Designing a minibinder for RNA polymerase subunit sigma-70

The starting design is a 65-residue minibinder that lays two helices and a loop against a mostly helical surface of its target, RNA polymerase subunit sigma-70 from Bacillota.

Target sequence, possibly a single domain: MNFLNDERTITAIKNRNEAAINEVITKYSKLLWAVAGAVLNNMGSTQDVEECVADTFIYLWEHPDKYDPQRGKLKTWLSIVARTQAVNRCREISKRNTISLENTDFIDQLGVVDNILEAETRKFLIAAVNALGEPDREILIRRYYYDQKPKEIALAMDMSVKQVDNRLYQTKLKLRESLSN

Starting design: MSERYQRILSLVRRILRGEIRAGFSGESKEEFRRRKLRENYRELSRDAKNYGVNFTLADLINVDN

In silico complex, binder last:
């Protein structure tokens, strides 16, 4: 199906046209992935980002009347929804880690998700990262602010992948302890 | 979860995993995300004001220009 404008698209979705939603998914998944990924950056998995994008399209499918074409383009509205979905996902990840404190996997679920949601909290996290010293500071920045994979970090910093992974693990534990104080 | 949710999630995953692998032409995942945001950021920031939202992802975007 070839869509000419946002109003025709929304009308088709209101009429439960599955091809219309599939065309929207094809057109906007990459943008929404970028938006959600920027919010989730260092907190969620690849699966979390994908689920935020899917949740955005589900919201459109279930609540097409929430989009008002007179306020702006569908692209913009979907991006705002995706940002909201990603923020909510950050909170869910934080709650999951907190709720999991009674089981044996609390270490594996230590994410620093709450600190990226607010500018003041993010400044505190940056200060805590700076207090770690090198090479841990650069490793963490490369991993979580620049989204470099451990192999890329290892090459850039002339380290083994195992060294990078071990330092990331220990650094995340230190940061979680700092945030608890 | 509903059958609709699973079909939409499956399509999203197929597009993203396929496009990320095939469509980057040498870009990393991070470079692709930054390019996509840069291409759209001005429009999104301007239009989001009509929804009462400051669209502020700039501190997560590479400002290499």
């Amino acid at each position: 199906m070839n869509f000419l404008n946002d109003e025709r698209t929304i009308t088709a979705i209101k009429n439960r046209n599955e091809a219309a939603i599939n065309e929207v998914i094809t057109k906007y998944s990459k943008l929404l992935w970028a938006v959600a990924g920027a919010v989730l950056n260092n907190m969620g998995s690849t699966q979390d980002v994908e689920e935020c994008v899917a949740d955005t399209f589900i919201y459109l499918w279930e609540h097409p009347d929430k989009y008002d074409p007179q306020r702006g383009k569908l692209k913009t509205w979907l991006s705002i929804v995706a940002r909201t979905q990603a923020v909510n996902r950050c909170r869910e990840i934080s709650k999951r880690n907190t709720i999991s404190l009674e089981n044996t996997d609390f270490i594996d679920q230590l994410g620093v998700v709450d600190n990226i949601l607010e500018a003041e909290t993010r400044k505190f996290l940056i200060a805590a990262v700076n207090a770690l010293g090198e090479p841990d500071r650069e490793i963490l920045i490369r991993r979580y602010y620049y989204d470099q994979k451990p192999k890329e970090i290892a090459l850039a910093m002339d380290m083994s992948v195992k060294q990078v992974d071990n330092r990331l693990y220990q650094t995340k534990l230190k940061l979680r302890e700092s945030l608890s104080n | 979860m509903s059958e609709r949710y699973q079909r939409i999630l499956s399509l999203v995953r197929r597009i993203l995993r396929g496009e990320i692998r095939a469509g980057f032409s040498g870009e990393s995942k991070e470079e692709f995300r930054r390019r996509k945001l840069r291409e759209n950021y001005r429009e999104l920031s301007r239009d989001a004001k009509n929804y009462g939202v400051n669209f502020t992802l700039a501190d997560l975007i590479n400002v290499d220009n």

Every structure here is predicted, and every binding outcome is inferred from those structures, not measured.

The binder's first helix rests on target Ile25, Ala54 and Phe57, while its second runs from target Trp33 toward Thr76 and Ile80. Each step alters the best design so far, called the parent, and is judged against it. Replaced residues always belong to the binder, and the partners they touch belong to the target.

1. Q: First-helix Arg13 forms salt bridges with target Glu50 and Glu51. What's the predicted binding outcome of lysine in its place? A: A large reduction, so the starting design remains the parent. No reliable pose emerges. Lysine keeps the charge, which suggests that arginine's reach or its broad hydrogen-bonding tip matters here.

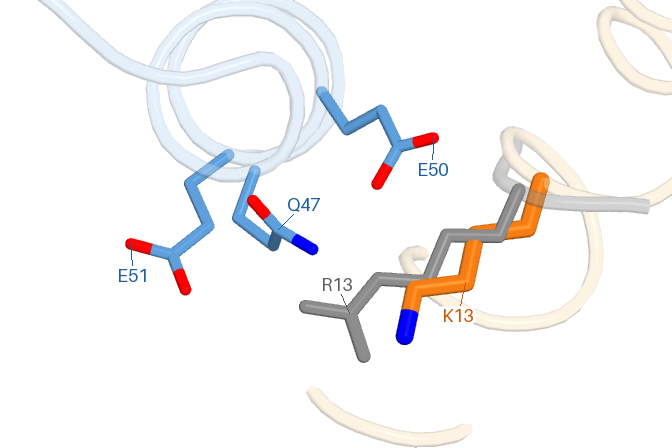
Lysine in place of Arg13, overlaid near target Gln47, Glu50 and Glu51, with the old side chain gray, the new one orange and target residues blue. Throughout, dashed lines are the polar contacts of just the one model drawn; a bond that most other predictions lack is treated as absent in the text.

2. Q: Arg7 pairs with target Glu18, Glu19 leans on Lys30, and loop residue Gly52 has no steady partner. Is predicted binding preserved, improved or reduced with aspartate in place of both Arg7 and Glu19, and histidine in place of Gly52? A: Greatly reduced. The binder cannot be placed with confidence. Asp7 may repel target Glu18, but no replacement is tested separately.

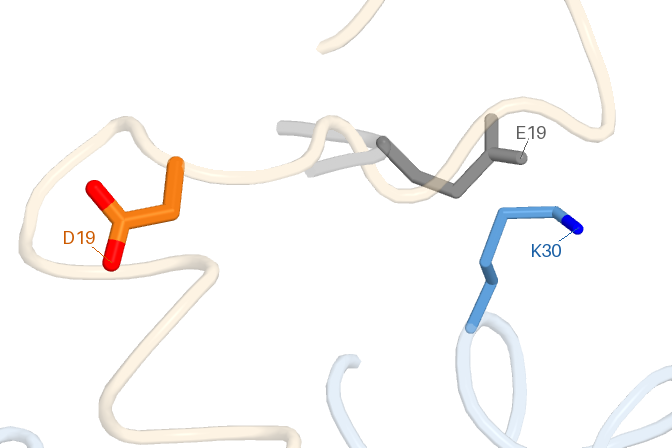
Aspartate in place of Glu19, overlaid near target Lys30.

3. Q: Glu19 touches target Lys30, Asp47 touches Thr76, and loop residue Phe55 meets Val35, Ser79 and Arg83. With glutamine in place of Glu19, serine in place of Asp47 and tyrosine in place of Phe55, would you expect a stronger or weaker binder? A: Much weaker, by prediction. There is no dependable pose to show which replacement is responsible.

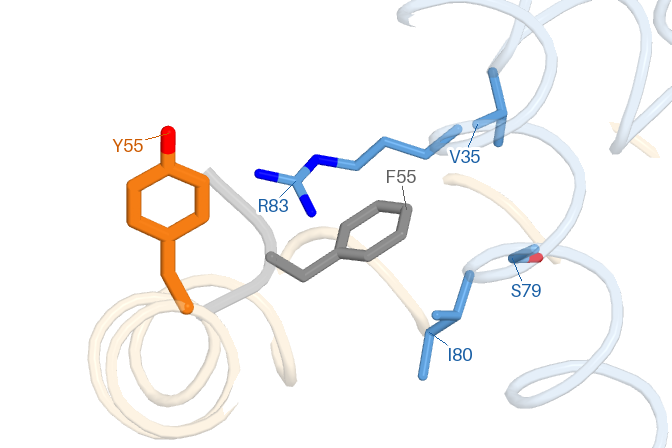
Tyrosine in place of Phe55, overlaid near target Val35, Ser79, Ile80 and Arg83.

4. Q: Tyr5 contacts target Asp55 and Ile58, Leu16 meets Ser29 and Trp33, and second-helix Tyr51 nestles among Arg71, Gly72, Thr76, Trp77 and Ile80. What's the predicted outcome of arginine in place of Tyr5, valine in place of Leu16 and phenylalanine in place of Tyr51? A: A large improvement, and all three pass into the new parent. In a shifted pose, Arg5 pairs with target Glu62, Val16 meets Ile25, Val53, Ala54 and Phe57, and Phe51 adds Tyr67 to the old ring's neighbors. Charge pairing and better nonpolar packing may both contribute, though their shares are unknown.

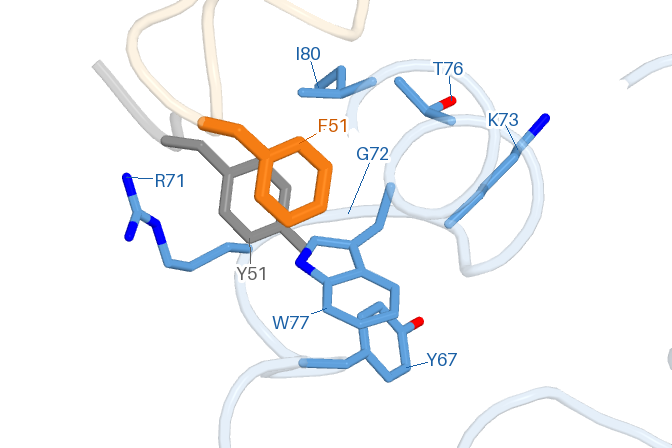
Phenylalanine in place of Tyr51, near target Tyr67, Arg71, Thr76, Trp77 and Ile80.

5. Q: Arg7 now lacks a steady partner, Glu43 bridges target Lys73 and Lys75, and Phe51 occupies the pocket by Trp77. Is predicted binding preserved, improved or reduced with lysine in place of Arg7, serine in place of Glu43 and histidine in place of Phe51? A: Sharply reduced. The pose is uncertain, but losing an acid and making the ring more polar are both plausible costs.

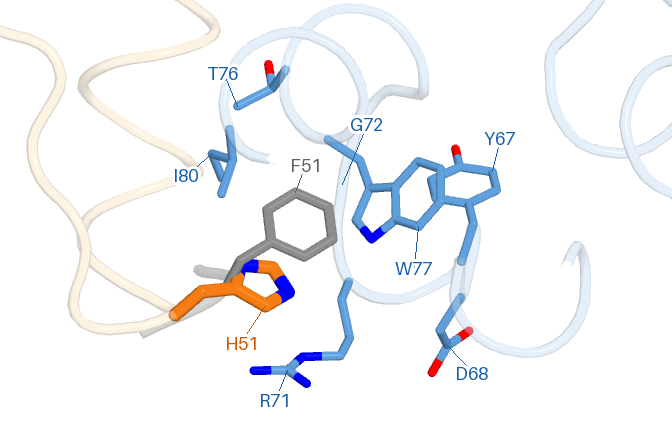
Histidine in place of Phe51, overlaid near target Tyr67, Trp77 and Ile80.

6. Q: Glu19 contacts target Thr26 and Lys30, Arg33 lies along Trp33, Ala34 and Gly37, and Ala48 touches Ile80. Would glutamine in place of both Glu19 and Arg33, with leucine in place of Ala48, give a stronger or weaker predicted binder? A: Far weaker. No convincing pose is found. A lost salt bridge or crowding at target Ile80 could contribute.

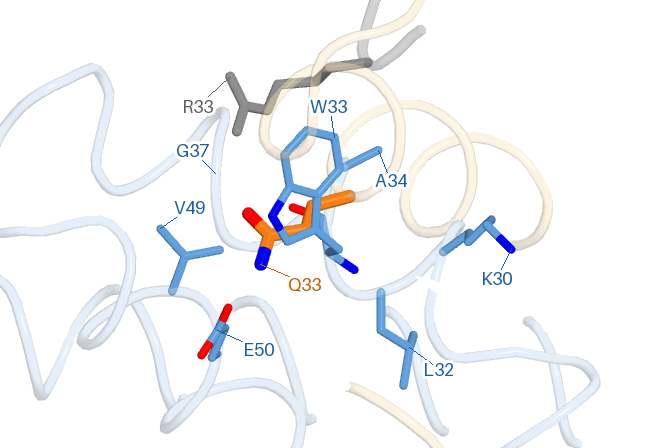
Glutamine in place of Arg33, overlaid near target Trp33, Ala34 and Gly37.

7. Q: Second-helix Glu43 pairs with target Lys73 and Lys75. What's the predicted outcome of isoleucine in its place? A: A large reduction. This replacement alone leaves the binder without a reliable pose, probably because a hydrocarbon side chain cannot balance the lysines' positive charges.

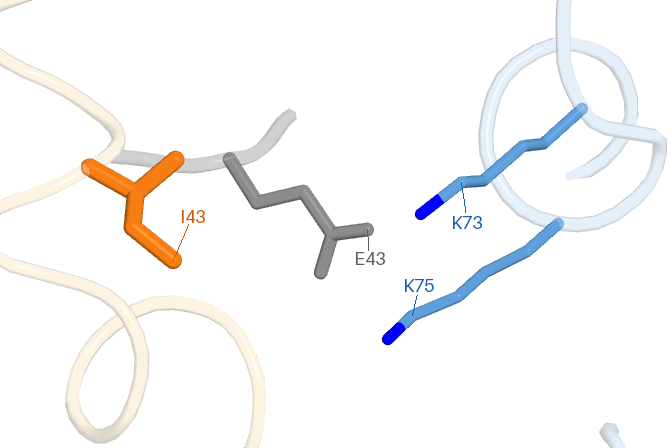
Isoleucine in place of Glu43, overlaid near target Lys73 and Lys75.

8. Q: Phe51 sits against target Tyr67, Trp77 and Ile80, among others. Is predicted binding preserved, improved or reduced with lysine in its place? A: Greatly reduced. The binder's position becomes uncertain. Lysine likely suits this largely nonpolar pocket poorly, removing the ring and bringing positive charge near target Arg71.

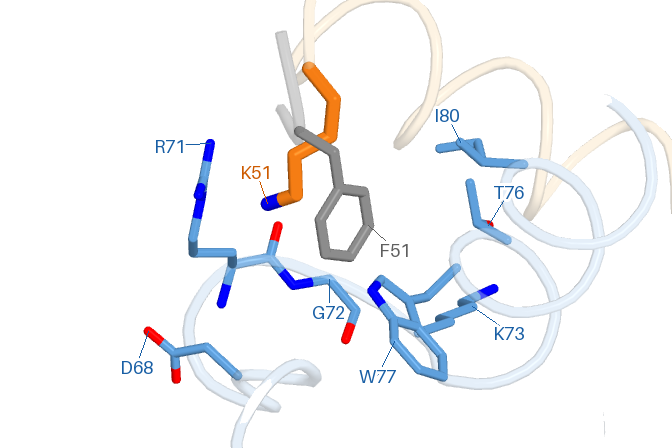
Lysine in place of Phe51, overlaid near target Arg71, Trp77 and Ile80.

9. Q: Arg4 pairs with target Glu18, Arg33 lies along Trp33, Ala34 and Gly37, and Glu43 bridges Lys73 and Lys75. With phenylalanine in place of Arg4, leucine in place of Arg33 and valine in place of Glu43, would you expect a stronger or weaker binder? A: Weaker, as modelled. The pose moves, with Phe4 on target Glu18, Ile58 and Trp61, Leu33 on Lys30 and Trp33, and Val43 just grazing Thr76. The lost salt bridges may outweigh the new packing.

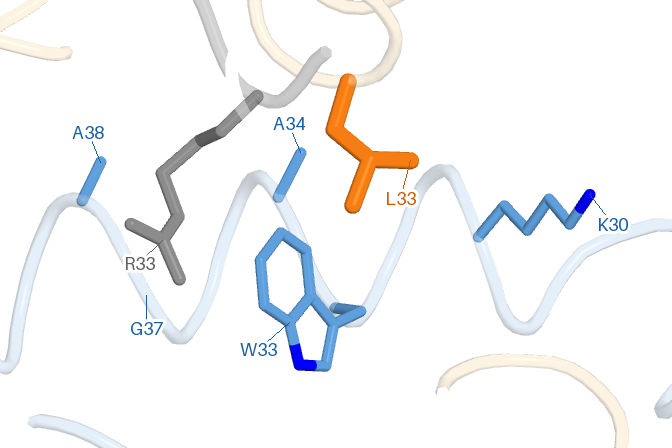
Leucine in place of Arg33, near target Lys30, Trp33 and Ala34.

10. Q: First-helix Arg17 forms a salt bridge with target Glu50. What's the predicted outcome of lysine in its place? A: A reduction. The binder shifts and Lys17 finds no lasting partner, perhaps because it lacks arginine's reach.

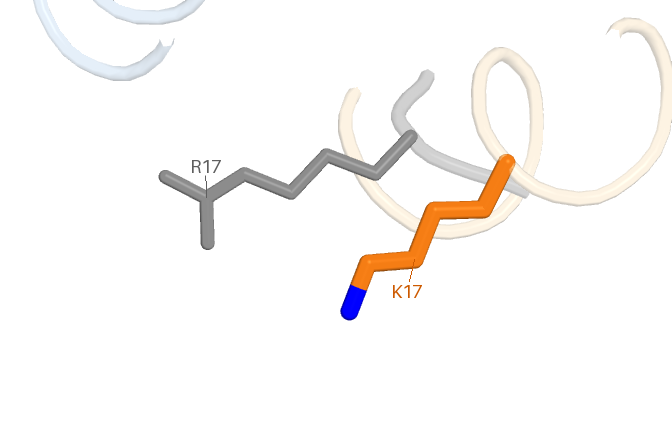
Lysine in place of Arg17, overlaid, with no target residue close enough to draw.

11. Q: Second-helix Asn40 touches target Leu31 and hydrogen-bonds to Lys75. Is predicted binding preserved, improved or reduced with aspartate in its place? A: Reduced. Asp40 gains a salt bridge to Lys75 but loses Leu31 as the pose shifts. A neutral amide may sit more comfortably beside that nonpolar neighbor.

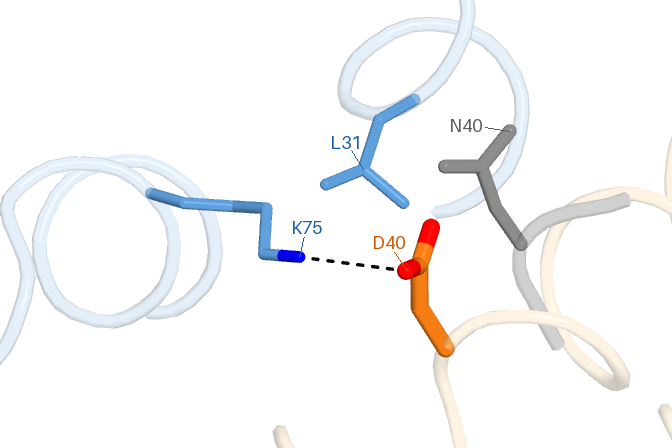
Aspartate in place of Asn40, near target Leu31 and Lys75.

12. Q: First-helix Arg7 has no steady target contact in the parent. Would tyrosine in its place give a stronger or weaker predicted binder? A: Weaker. The pose shifts, and Tyr7 rests on target Asn22 and hydrogen-bonds to it. These added contacts do not explain the loss.

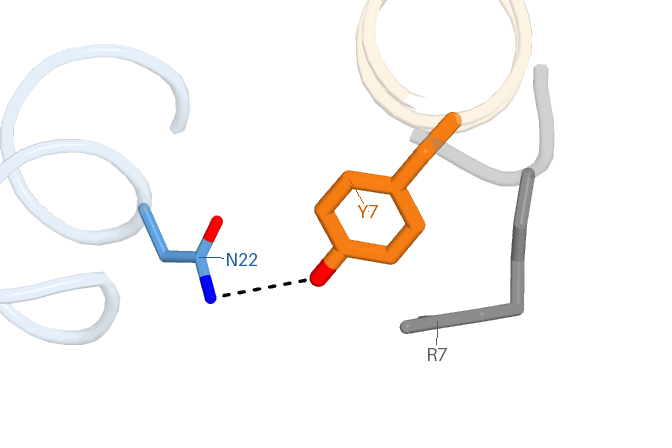
Tyrosine in place of Arg7, overlaid near target Asn22.

13. Q: Second-helix Leu37 covers target Ala34 and Val35. What's the predicted outcome of aspartate in its place? A: A large reduction. No trustworthy pose remains, likely because burying a charge against nonpolar side chains strips away its water without compensation.

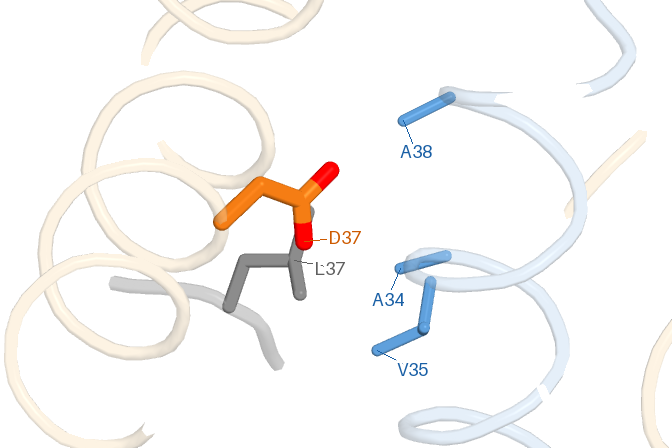
Aspartate in place of Leu37, near target Ala34, Val35 and Ala38.

14. Q: Val16 meets target Ile25, Val53, Ala54 and Phe57, Lys29 touches Trp33, and Phe55 spans Val35, Ser79, Ile80 and Arg83. Is predicted binding preserved, improved or reduced with methionine in place of Val16, tryptophan in place of Lys29 and leucine in place of Phe55? A: Reduced. Met16 faces target Ser29, Lys30 and Trp33, Trp29 stays on Trp33, and Leu55 keeps only Arg83. Thinner loop packing is one possible cause.

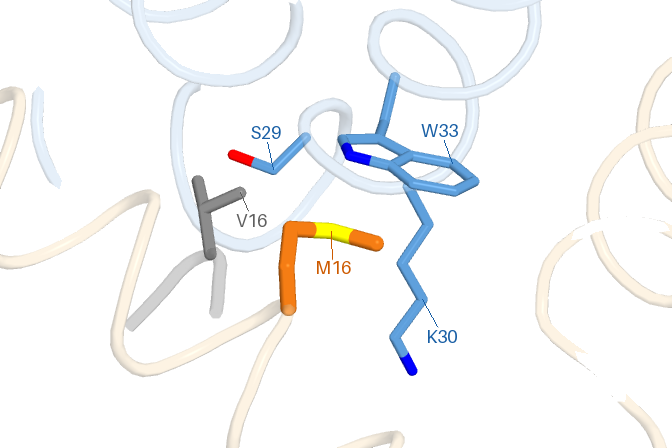
Methionine in place of Val16, overlaid near target Ser29, Lys30 and Trp33.

15. Q: Phe24 touches target Trp33, Leu44 meets Thr76 and Ser79, and the backbone of Asn54 hydrogen-bonds to Arg83. With histidine in place of Phe24, valine in place of Leu44 and threonine in place of Asn54, would you expect a stronger or weaker binder? A: Neither; the prediction is comparable, and the parent stays. In a shifted pose, His24 leaves the target, Val44 only brushes it, and Thr54 keeps the backbone bond. These positions seem fairly tolerant.

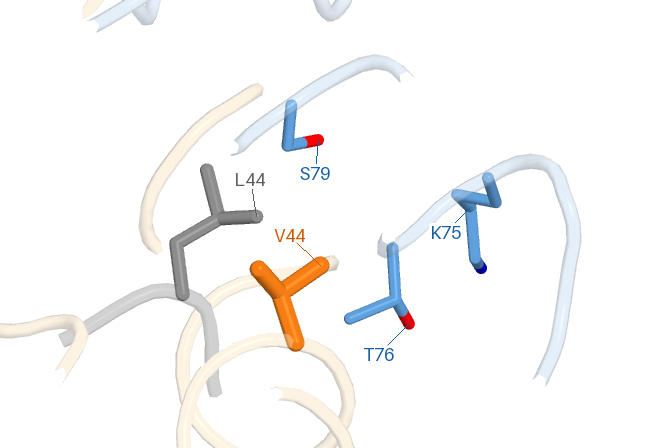
Valine in place of Leu44, near target Lys75, Thr76 and Ser79.

16. Q: Second-helix Asp47 rests on target Thr76. What's the predicted outcome of asparagine in its place? A: A large reduction. The binder moves and Asn47 scarcely reaches Thr76. Since the side chains are similar in size, charge may matter, though the contacts do not explain so large a loss.

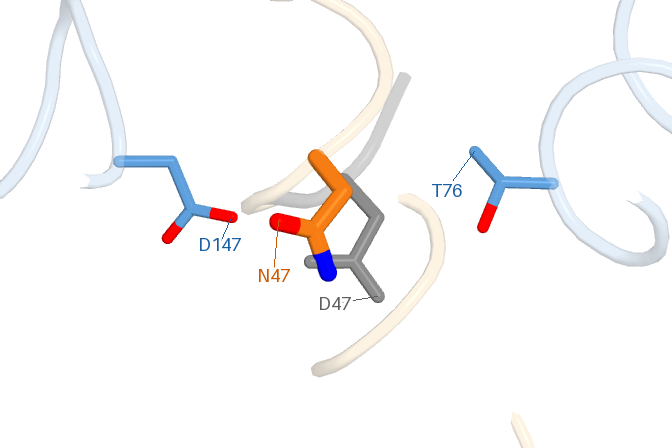
Asparagine in place of Asp47, overlaid near target Thr76 and Asp147.

17. Q: Loop residue Phe24 touches target Trp33. Is predicted binding preserved, improved or reduced with tyrosine in its place? A: Preserved, and the parent stays. The pose shifts and Tyr24 has no steady partner, again suggesting that this contact is dispensable.

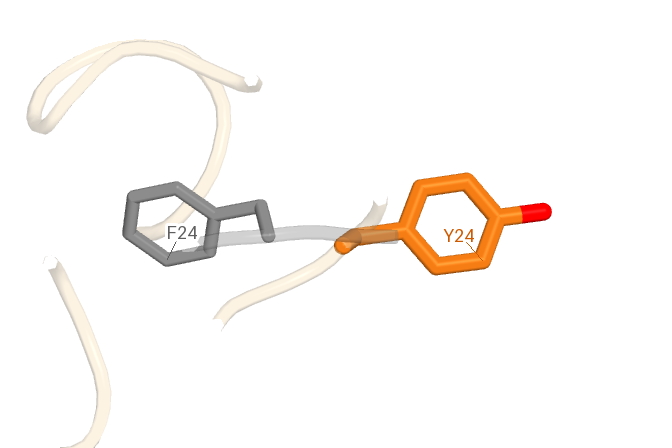
Tyrosine in place of Phe24, overlaid, with no target residue close enough to draw.

18. Q: First-helix Arg4 pairs with target Glu18. Would leucine in its place give a stronger or weaker predicted binder? A: Stronger, and this becomes the parent. Leu4 settles on target Trp61, whose ring probably suits a nonpolar neighbor. Binder Arg5 also moves from target Glu62 to Asp55, near the like-charged Arg89, but similar shifts accompany several losses and so hardly explain the gain.

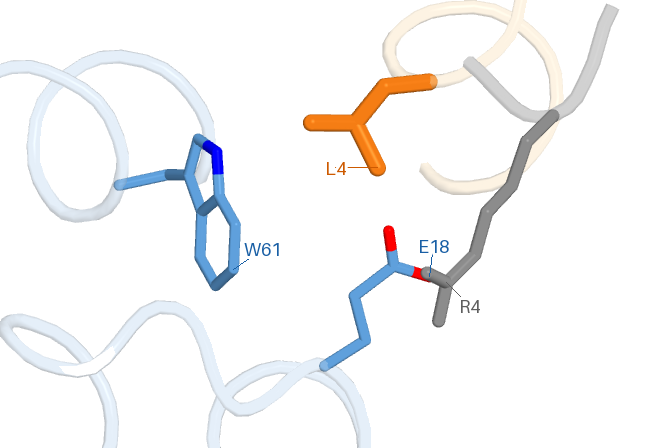
Leucine in place of Arg4, overlaid near target Glu18 and Trp61.

The best design overall carries Leu4, Arg5, Val16 and Phe51, from steps 4 and 18. It is predicted to bind far better than the start, with a confidently modelled interface.

Final design: MSELRQRILSLVRRIVRGEIRAGFSGESKEEFRRRKLRENYRELSRDAKNFGVNFTLADLINVDN

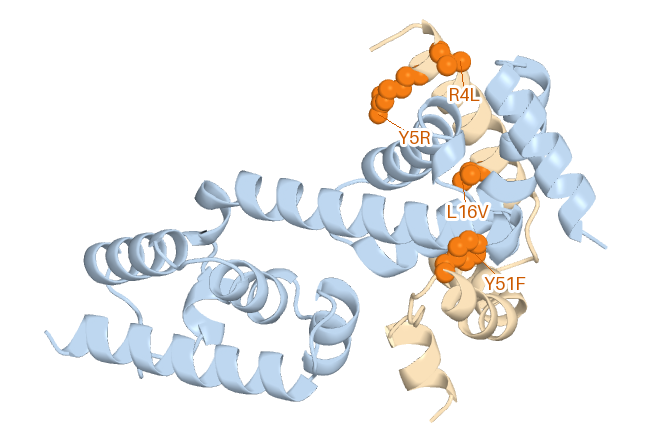
The final complex, with the target pale blue, the binder pale orange and side chains that differ from the start as orange spheres.

Against this target, the predictions favor nonpolar packing flanked by charge pairs. Single replacements support leucine at binder position 4 against target Trp61, leucine at 37 over Ala34 and Val35, and a nonpolar ring at 51 beside Trp77. Binder Ile8, Val12 and Phe55 also line the modelled interface, though none is tested alone. Among polar positions, the predictions favor arginines at 13 and 17 for target Glu50, glutamate at 43 for Lys73 and Lys75, neutral asparagine at 40 and aspartate at 47.

They argue against putting charge at 37 or 51, removing it at 43 or 47, and assuming that lysine can stand in for arginine.